# Tuning a nanobody against a YafQ family toxin

The starting design was a 119-residue nanobody modelled against a YafQ family toxin from a Cupriavidus type II toxin-antitoxin system.

Target sequence: MRMIEPTSQFRRDYKRELKGPYRLALQGQENELSAIIELLACDEALPARCRDHGLGGALRDCRDCHVRPDLLLIYRKPDAGTLQLIRLGSHSELGF

Starting design: EVQLVESGGGLVQPGGSLRLSCAASGFTFSSYDMSWVRQAPGKGLEWVSYITARLGGKNYADSVKGRFTISRDNSKNTLYLQMNSLRAEDTASYYCARIDPFEPGRPVWGQGTLVTVSS

Folding the sequences together gives this model.
Amino acid sequence: MRMIEPTSQFRRDYKRELKGPYRLALQGQENELSAIIELLACDEALPARCRDHGLGGALRDCRDCHVRPDLLLIYRKPDAGTLQLIRLGSHSELGF
Amino acid sequence: EVQLVESGGGLVQPGGSLRLSCAASGFTFSSYDMSWVRQAPGKGLEWVSYITARLGGKNYADSVKGRFTISRDNSKNTLYLQMNSLRAEDTASYYCARIDPFEPGRPVWGQGTLVTVSS
């Protein structure tokens, strides 16, 4: 599996979202974020509902997947052994 | 209260084997990633191995690949480290850690178990 490397901004995003409407998806047995991160780290396919897709522009080496309809994980795989967690938040929070 | 208790350390000759155990309590063990970390005398902490909660994905430091095997038994709330082909440089206190992969600077640690590899 890949090494999971959260950025400083991702850690700040995560702390913010733990106080938000999706907090149950981010902790405990209902932790959908952890489940998605395991799939990504093991190079397994994400469920179709995650709508995993590439980004453009300044984020062209990043991908977007939906933990919930309005909760996005921005990530990248910069080499064969790394999964970087870049951002976590709503479309509005992340400027989409 | 969250507790991690390591056991299985001891004195072993080079080339020998040991199996470390880490008994977990006070949290839902099956929901957390787990790790082994070691500290050689007079040195800093060195990450050894990592195992994921759901899929059992494993990773190892280059210094132990092929010799050490991490595993877990979620029904027994126990993490394991099988150490084979031990070398003098493996001498360290070994710590079990509960990991939040999103907050890696805040692990929960055990008290450690000492492994001494000496002829």

All structures and outcomes here were computed, and none was verified by measurement. Numbering is sequential along each chain rather than by an antibody scheme.

The binder's CDR2 loop gathered around Glu38 on a target helix, hydrogen bonding to it through Thr52 and through backbone contacts at Arg54 and Leu55. Binder Asp33 lay near that same negative charge. Binder Trp47, Tyr50 and Asn59 met the target's N-terminus. In CDR3, Pro101 and Pro104 rested on a target strand, and Phe102 lay among mostly hydrophobic target residues.

## 1. Proline in place of Ala53

The first mutation put proline in place of Ala53, and predicted binding improved greatly.

Alanine had only grazed target Glu38, whereas proline packed against it. Binder Arg54 gained a salt bridge to that glutamate, plus packing and a hydrogen bond with target Ser34, and binder Asp33 no longer crowded the charge. Proline restricts the backbone and may have held CDR2 in a favorable shape. This candidate became the parent sequence.

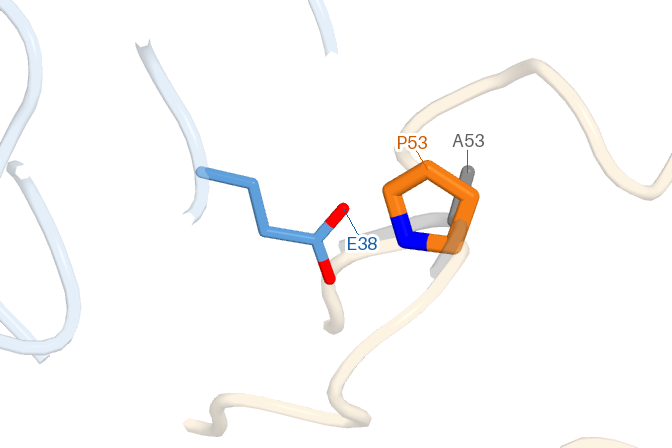
Proline (orange) in place of Ala53 (gray), with target Glu38 (blue). Here and below, any dashes link polar atoms that lie close in one sampled model; the text goes by what most predictions agree on, which may be fewer bonds.

## 2. Asparagine in place of Tyr50, phenylalanine in place of Leu55

With asparagine at 50 and phenylalanine at 55, the binder was predicted to fall far short of the parent sequence.

Asparagine scarcely reached target Met1, where tyrosine had packed. Phenylalanine kept target Glu38 and Leu39 but lost Cys42, and some CDR3 packing also disappeared. Either mutation could have spoiled the fit, and both were dropped.

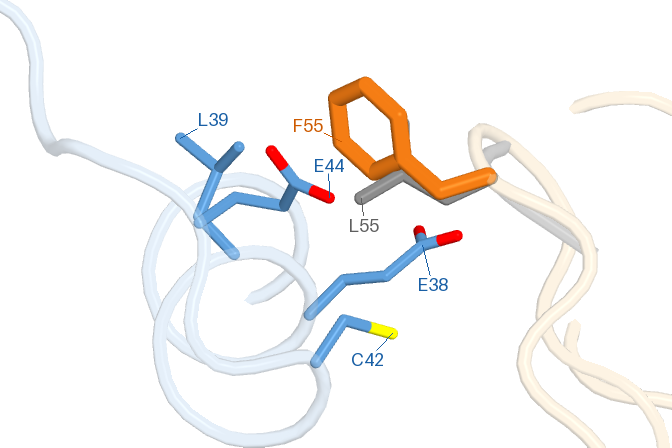
Phenylalanine in place of Leu55, with target Glu38, Leu39, Cys42 and Glu44.

## 3. Phenylalanine in place of Tyr50, serine in place of Thr52

Against the target, the Phe50 and Ser52 candidate was predicted to perform far worse than the parent sequence.

It could not be placed reliably, so its contacts were unknown. The mutations removed a hydroxyl from Tyr50 and a methyl from Thr52, residues that had both rested on target Met1. Neither was kept.

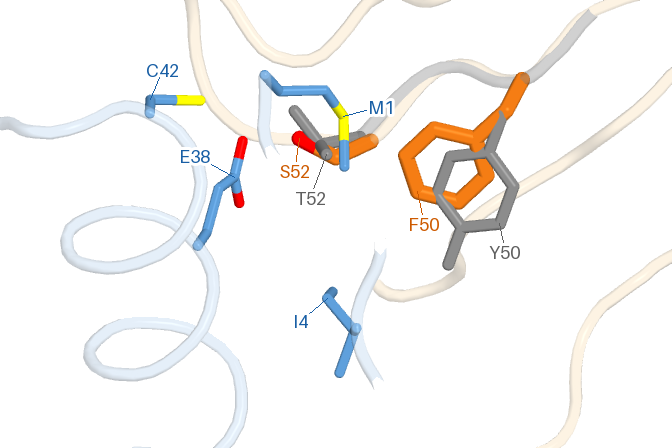
Phenylalanine in place of Tyr50 and serine in place of Thr52, overlaid on the parent's pose near target Met1, Ile4, Glu38 and Cys42.

## 4. Valine in place of Phe102, glutamate in place of Gly105

My read on valine at 102 with glutamate at 105 was a probable gain in predicted affinity.

Valine kept target Phe10 and Tyr14 but gave up Leu33, Ser34, Ile37 and Leu85. Glutamate brushed target Arg11, where glycine had made no lasting contact. A smaller side chain may have seated CDR3 better, or the acid may have suited the basic surface nearby. Both mutations entered the parent sequence, their contributions unresolved.

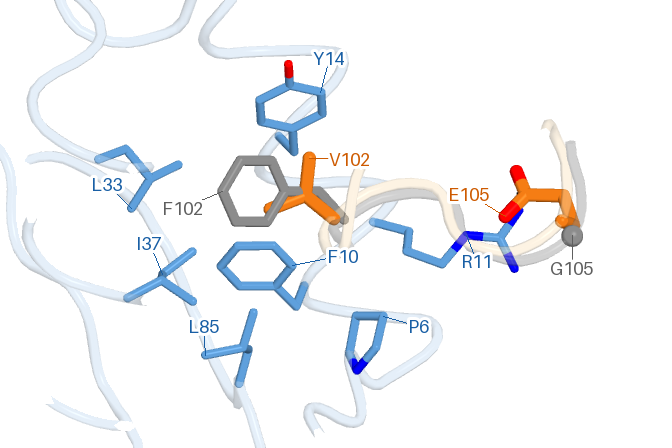
Valine in place of Phe102 and glutamate in place of Gly105, with target residues including Phe10, Arg11 and Tyr14.

## 5. Proline in place of Asp33, leucine in place of Val102

As a result of proline at 33 and leucine at 102, much predicted affinity was lost.

Leucine added target Ile37, while proline lost aspartate's faint touch on target Ile4. Binder Trp47 left target Met3, binder Pro104 left target Pro6, and the parent's backbone hydrogen bond from Lys58 to target Met1 broke. Such scattered losses suggested a shifted binder, and the parent sequence stood.

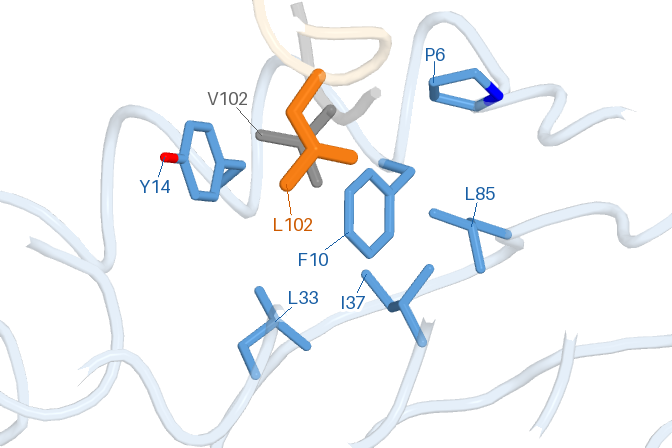
Leucine in place of Val102, with target residues including Phe10, Tyr14 and Ile37.

## 6. Tryptophan in place of Lys58

Here the mutation was tryptophan in place of Lys58, and predicted binding worsened sharply.

Lysine had bonded backbone to backbone with target Met1. Tryptophan could in principle do likewise, but its bulk may have interfered. No dependable pose emerged to test that idea, and lysine stayed.

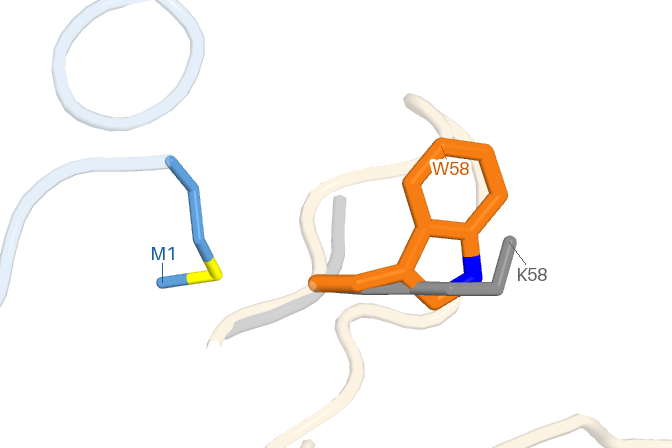
Tryptophan in place of Lys58, overlaid on the parent's pose beside target Met1.

## 7. Tryptophan in place of both Arg54 and Pro101

With tryptophans at 54 and 101, the modelled binder greatly underperformed the parent sequence.

Arginine had engaged target Ser34, Ala35 and Glu38, and proline had rested on target Ile4. Tryptophan cannot form arginine's salt bridge, a plausible cost, but the candidate's placement was too uncertain to interpret. Both mutations were discarded.

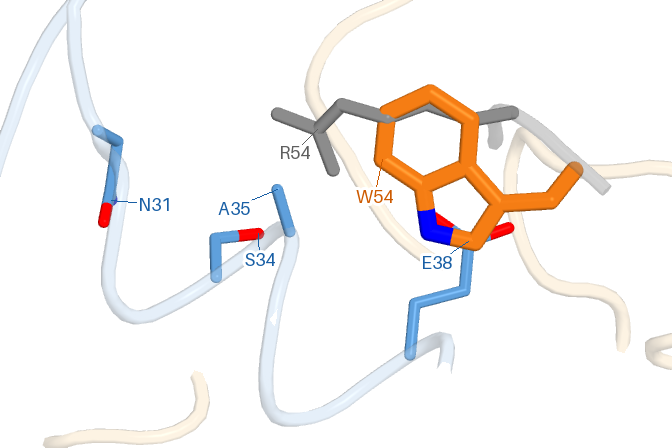
Tryptophan in place of Arg54, overlaid on the parent's pose near target Asn31, Ser34, Ala35 and Glu38.

## 8. Leucine in place of Glu103

Against the target, the Leu103 candidate was predicted to perform on par with the parent sequence.

Glutamate had leaned on target Tyr14, and leucine reached target Arg11 as well. The added packing brought no evident benefit, so the parent sequence was unchanged.

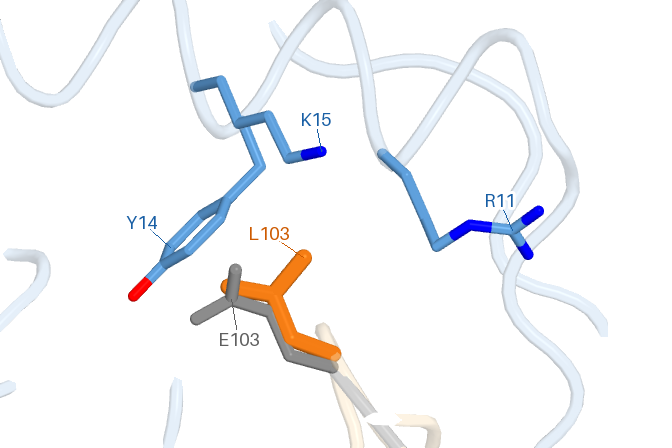
Leucine in place of Glu103, with target Arg11, Tyr14 and Lys15.

## 9. Alanine in place of Pro53, leucine in place of Val102

My read on alanine at 53 with leucine at 102 was a large loss in expected affinity.

Alanine again barely met target Glu38, binder Asp33 returned close to that charge, and binder Arg54 lost its hydrogen bond to target Ser34. Leucine added target Leu33 and Ile37. The reversal supported a role for proline, although leucine might also have hurt. Neither mutation was retained.

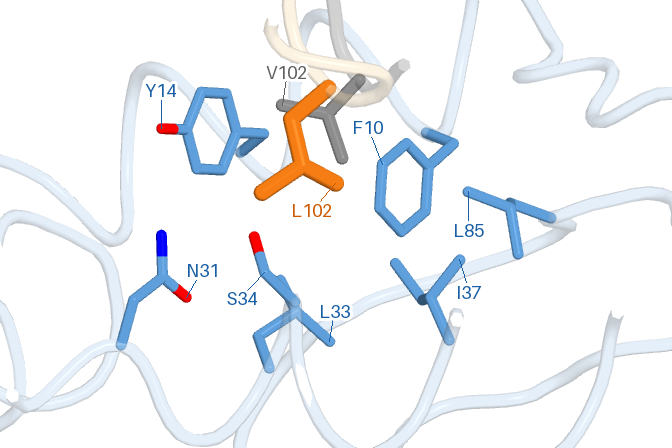
Leucine in place of Val102, with target residues including Phe10, Tyr14, Leu33 and Ile37.

## 10. Tyrosine in place of Leu55

As a result of tyrosine in place of Leu55, computed affinity fell steeply.

Like phenylalanine earlier, tyrosine held target Glu38 and Leu39 but lost Cys42. Contacts with target Met1 and Met3 also disappeared. An aromatic ring apparently fitted this helical surface less well than branched leucine, which stayed.

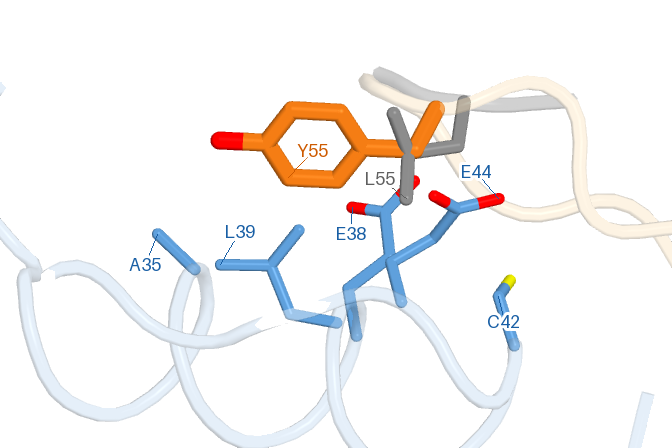
Tyrosine in place of Leu55, with target residues including Glu38, Leu39 and Cys42.

## 11. Glutamate in place of Asp33, serine in place of Tyr50

This candidate paired glutamate at 33 with serine at 50, and predicted binding worsened greatly.

Glutamate only skimmed target Met1 and Ile4, and serine lost tyrosine's packing on target Met1. Other contacts with the target's N-terminus went too. New hydrogen bonds from binder Ser31 to target Gly28 and Ser34 evidently did not compensate, and the pair was dropped.

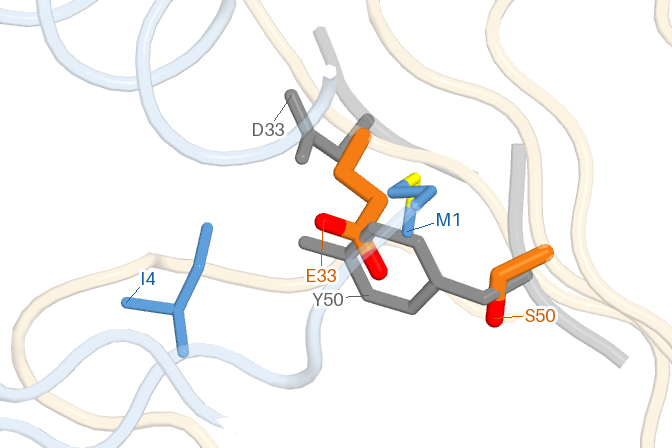
Glutamate in place of Asp33 and serine in place of Tyr50, with target Met1 and Ile4.

## 12. Asparagine in place of Asp33, isoleucine in place of Pro101

With asparagine at 33 and isoleucine at 101, the binder was predicted to trail the parent sequence by far.

Asparagine made no stable contact. Isoleucine kept target Ile4 and added Ile37, and binder Glu103 gained a salt bridge to target Lys15. However, contacts with target Met1 and Met3 were again lost, perhaps outweighing those gains. The parent sequence stood.

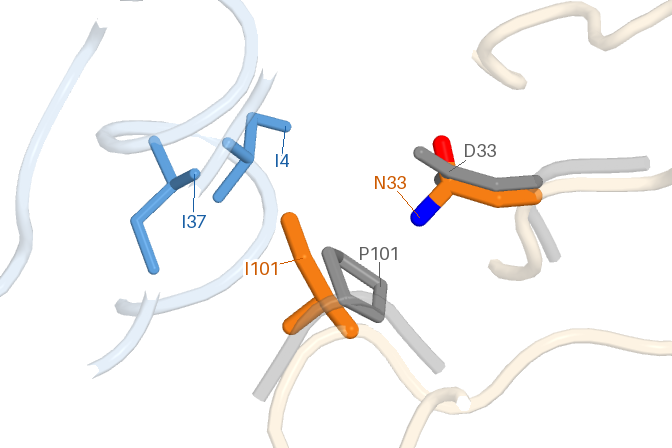
Asparagine in place of Asp33 and isoleucine in place of Pro101, with target Ile4 and Ile37.

## 13. Glutamate in place of Arg106

Against the target, the modelled Glu106 candidate performed about as well as the parent sequence.

Neither side chain consistently touched the target, which probably explained why reversing the charge mattered little. Arginine stayed.

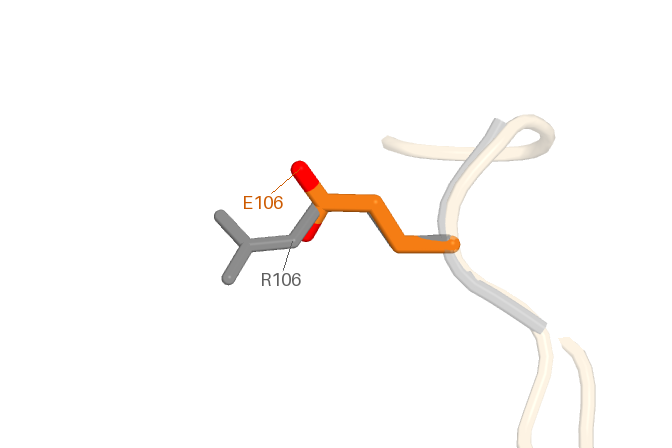
Glutamate in place of Arg106, with no target residue near enough to draw.

## 14. Alanine in place of Gly56

My read on alanine in place of Gly56 was a probable loss in predicted affinity.

Both residues merely brushed target Glu38, but binder Arg54 lost its hydrogen bond to target Ser34. Glycine permits backbone angles that alanine disfavors, so the loop may have been strained. Glycine was retained.

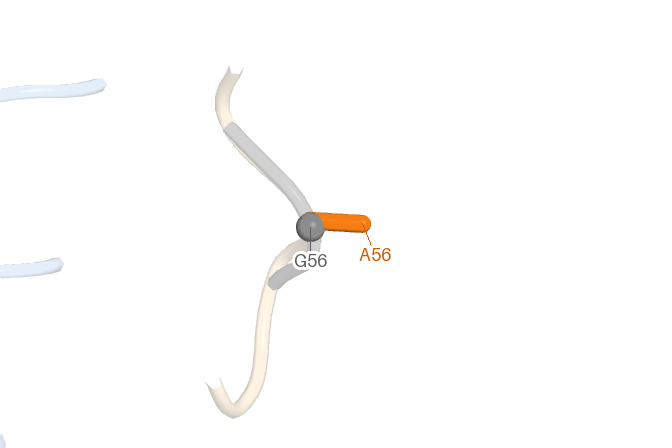
Alanine in place of Gly56, with no target residue near enough to draw.

## 15. Isoleucine in place of Glu103, glycine in place of Glu105

As a result of isoleucine at 103 and glycine at 105, a great deal of predicted affinity was lost.

The parent's Glu103 had rested on target Tyr14, and its Glu105 had grazed target Arg11. Removing both acids near a basic surface may have been costly, but no trustworthy pose was available to confirm this. Neither mutation advanced.

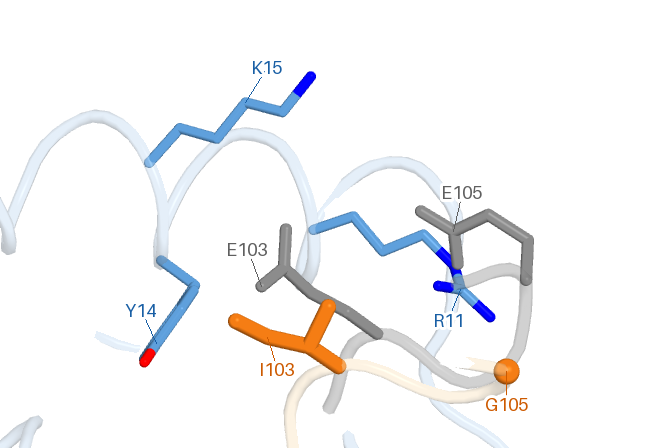
Isoleucine in place of Glu103 and glycine in place of Glu105, overlaid on the parent's pose near target Arg11, Tyr14 and Lys15.

## 16. Leucine in place of Glu103, asparagine in place of Pro107

Here leucine at 103 came with asparagine at 107, and predicted binding improved.

Leucine extended glutamate's contact with target Tyr14 to target Arg11 and Lys15. Binder Val102 gained packing and a backbone hydrogen bond with target Arg11, and binder Glu105 formed a salt bridge with target Lys15, although binder Pro104 left target Pro6. Position 107 made no steady contact before or after. Since leucine alone had been neutral, replacing proline may have let CDR3 settle against the helix. Both mutations were kept.

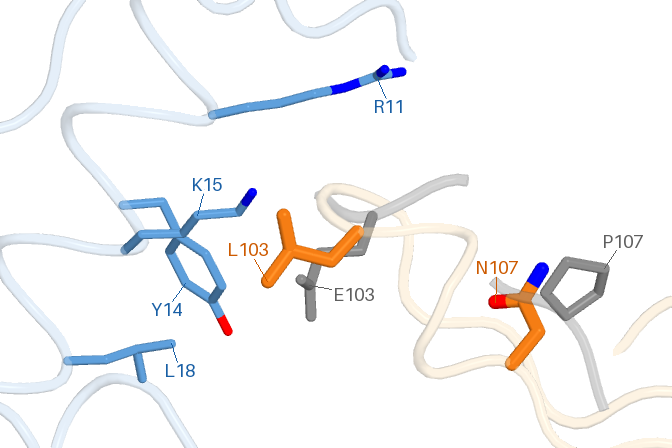
Leucine in place of Glu103 and asparagine in place of Pro107, with target Arg11, Tyr14, Lys15 and Leu18.

## What this target wants from a binder

Candidate 16 was the best overall, predicted to bind far better than the starting design. It carried Pro53, Val102, Leu103, Glu105 and Asn107.

Final design: EVQLVESGGGLVQPGGSLRLSCAASGFTFSSYDMSWVRQAPGKGLEWVSYITPRLGGKNYADSVKGRFTISRDNSKNTLYLQMNSLRAEDTASYYCARIDPVLPERNVWGQGTLVTVSS

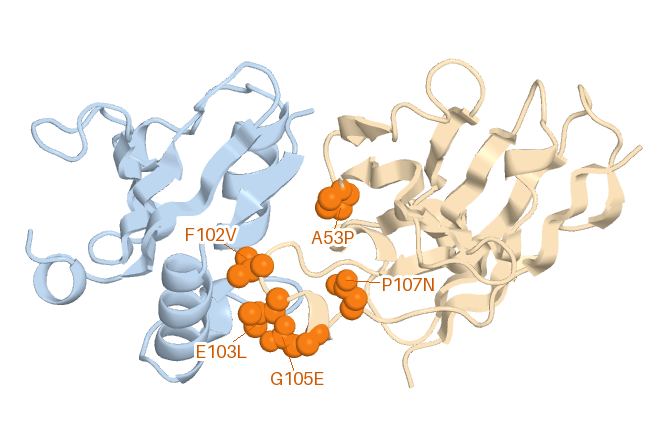
The final complex, with the target pale blue, the binder pale orange and side chains that differ from the start as orange spheres.

The predictions favored a CDR2 shaped around target Glu38: hydrogen-bonding Thr52, rigid Pro53, positive Arg54, aliphatic Leu55 and flexible Gly56. They also favored holding target Met1 and Met3 through the binder's aromatic Trp47 and Tyr50 and hydrogen bonds from its Lys58 and Asn59.

In CDR3, the favored combination kept Pro101 on target Ile4 and set compact Val102, hydrophobic Leu103 and acidic Glu105 along the target helix from Phe10 to Lys15, with Asn107 perhaps helping indirectly.

The predictions argued against aromatic rings at binder position 55, tryptophan at 58 and alanine at 56. Mutations at 33, 50 and 101, and leucine at 102, also fared poorly, though they were tried only in pairs. No candidate that traded its hold on the target's N-terminus for contacts elsewhere was favored.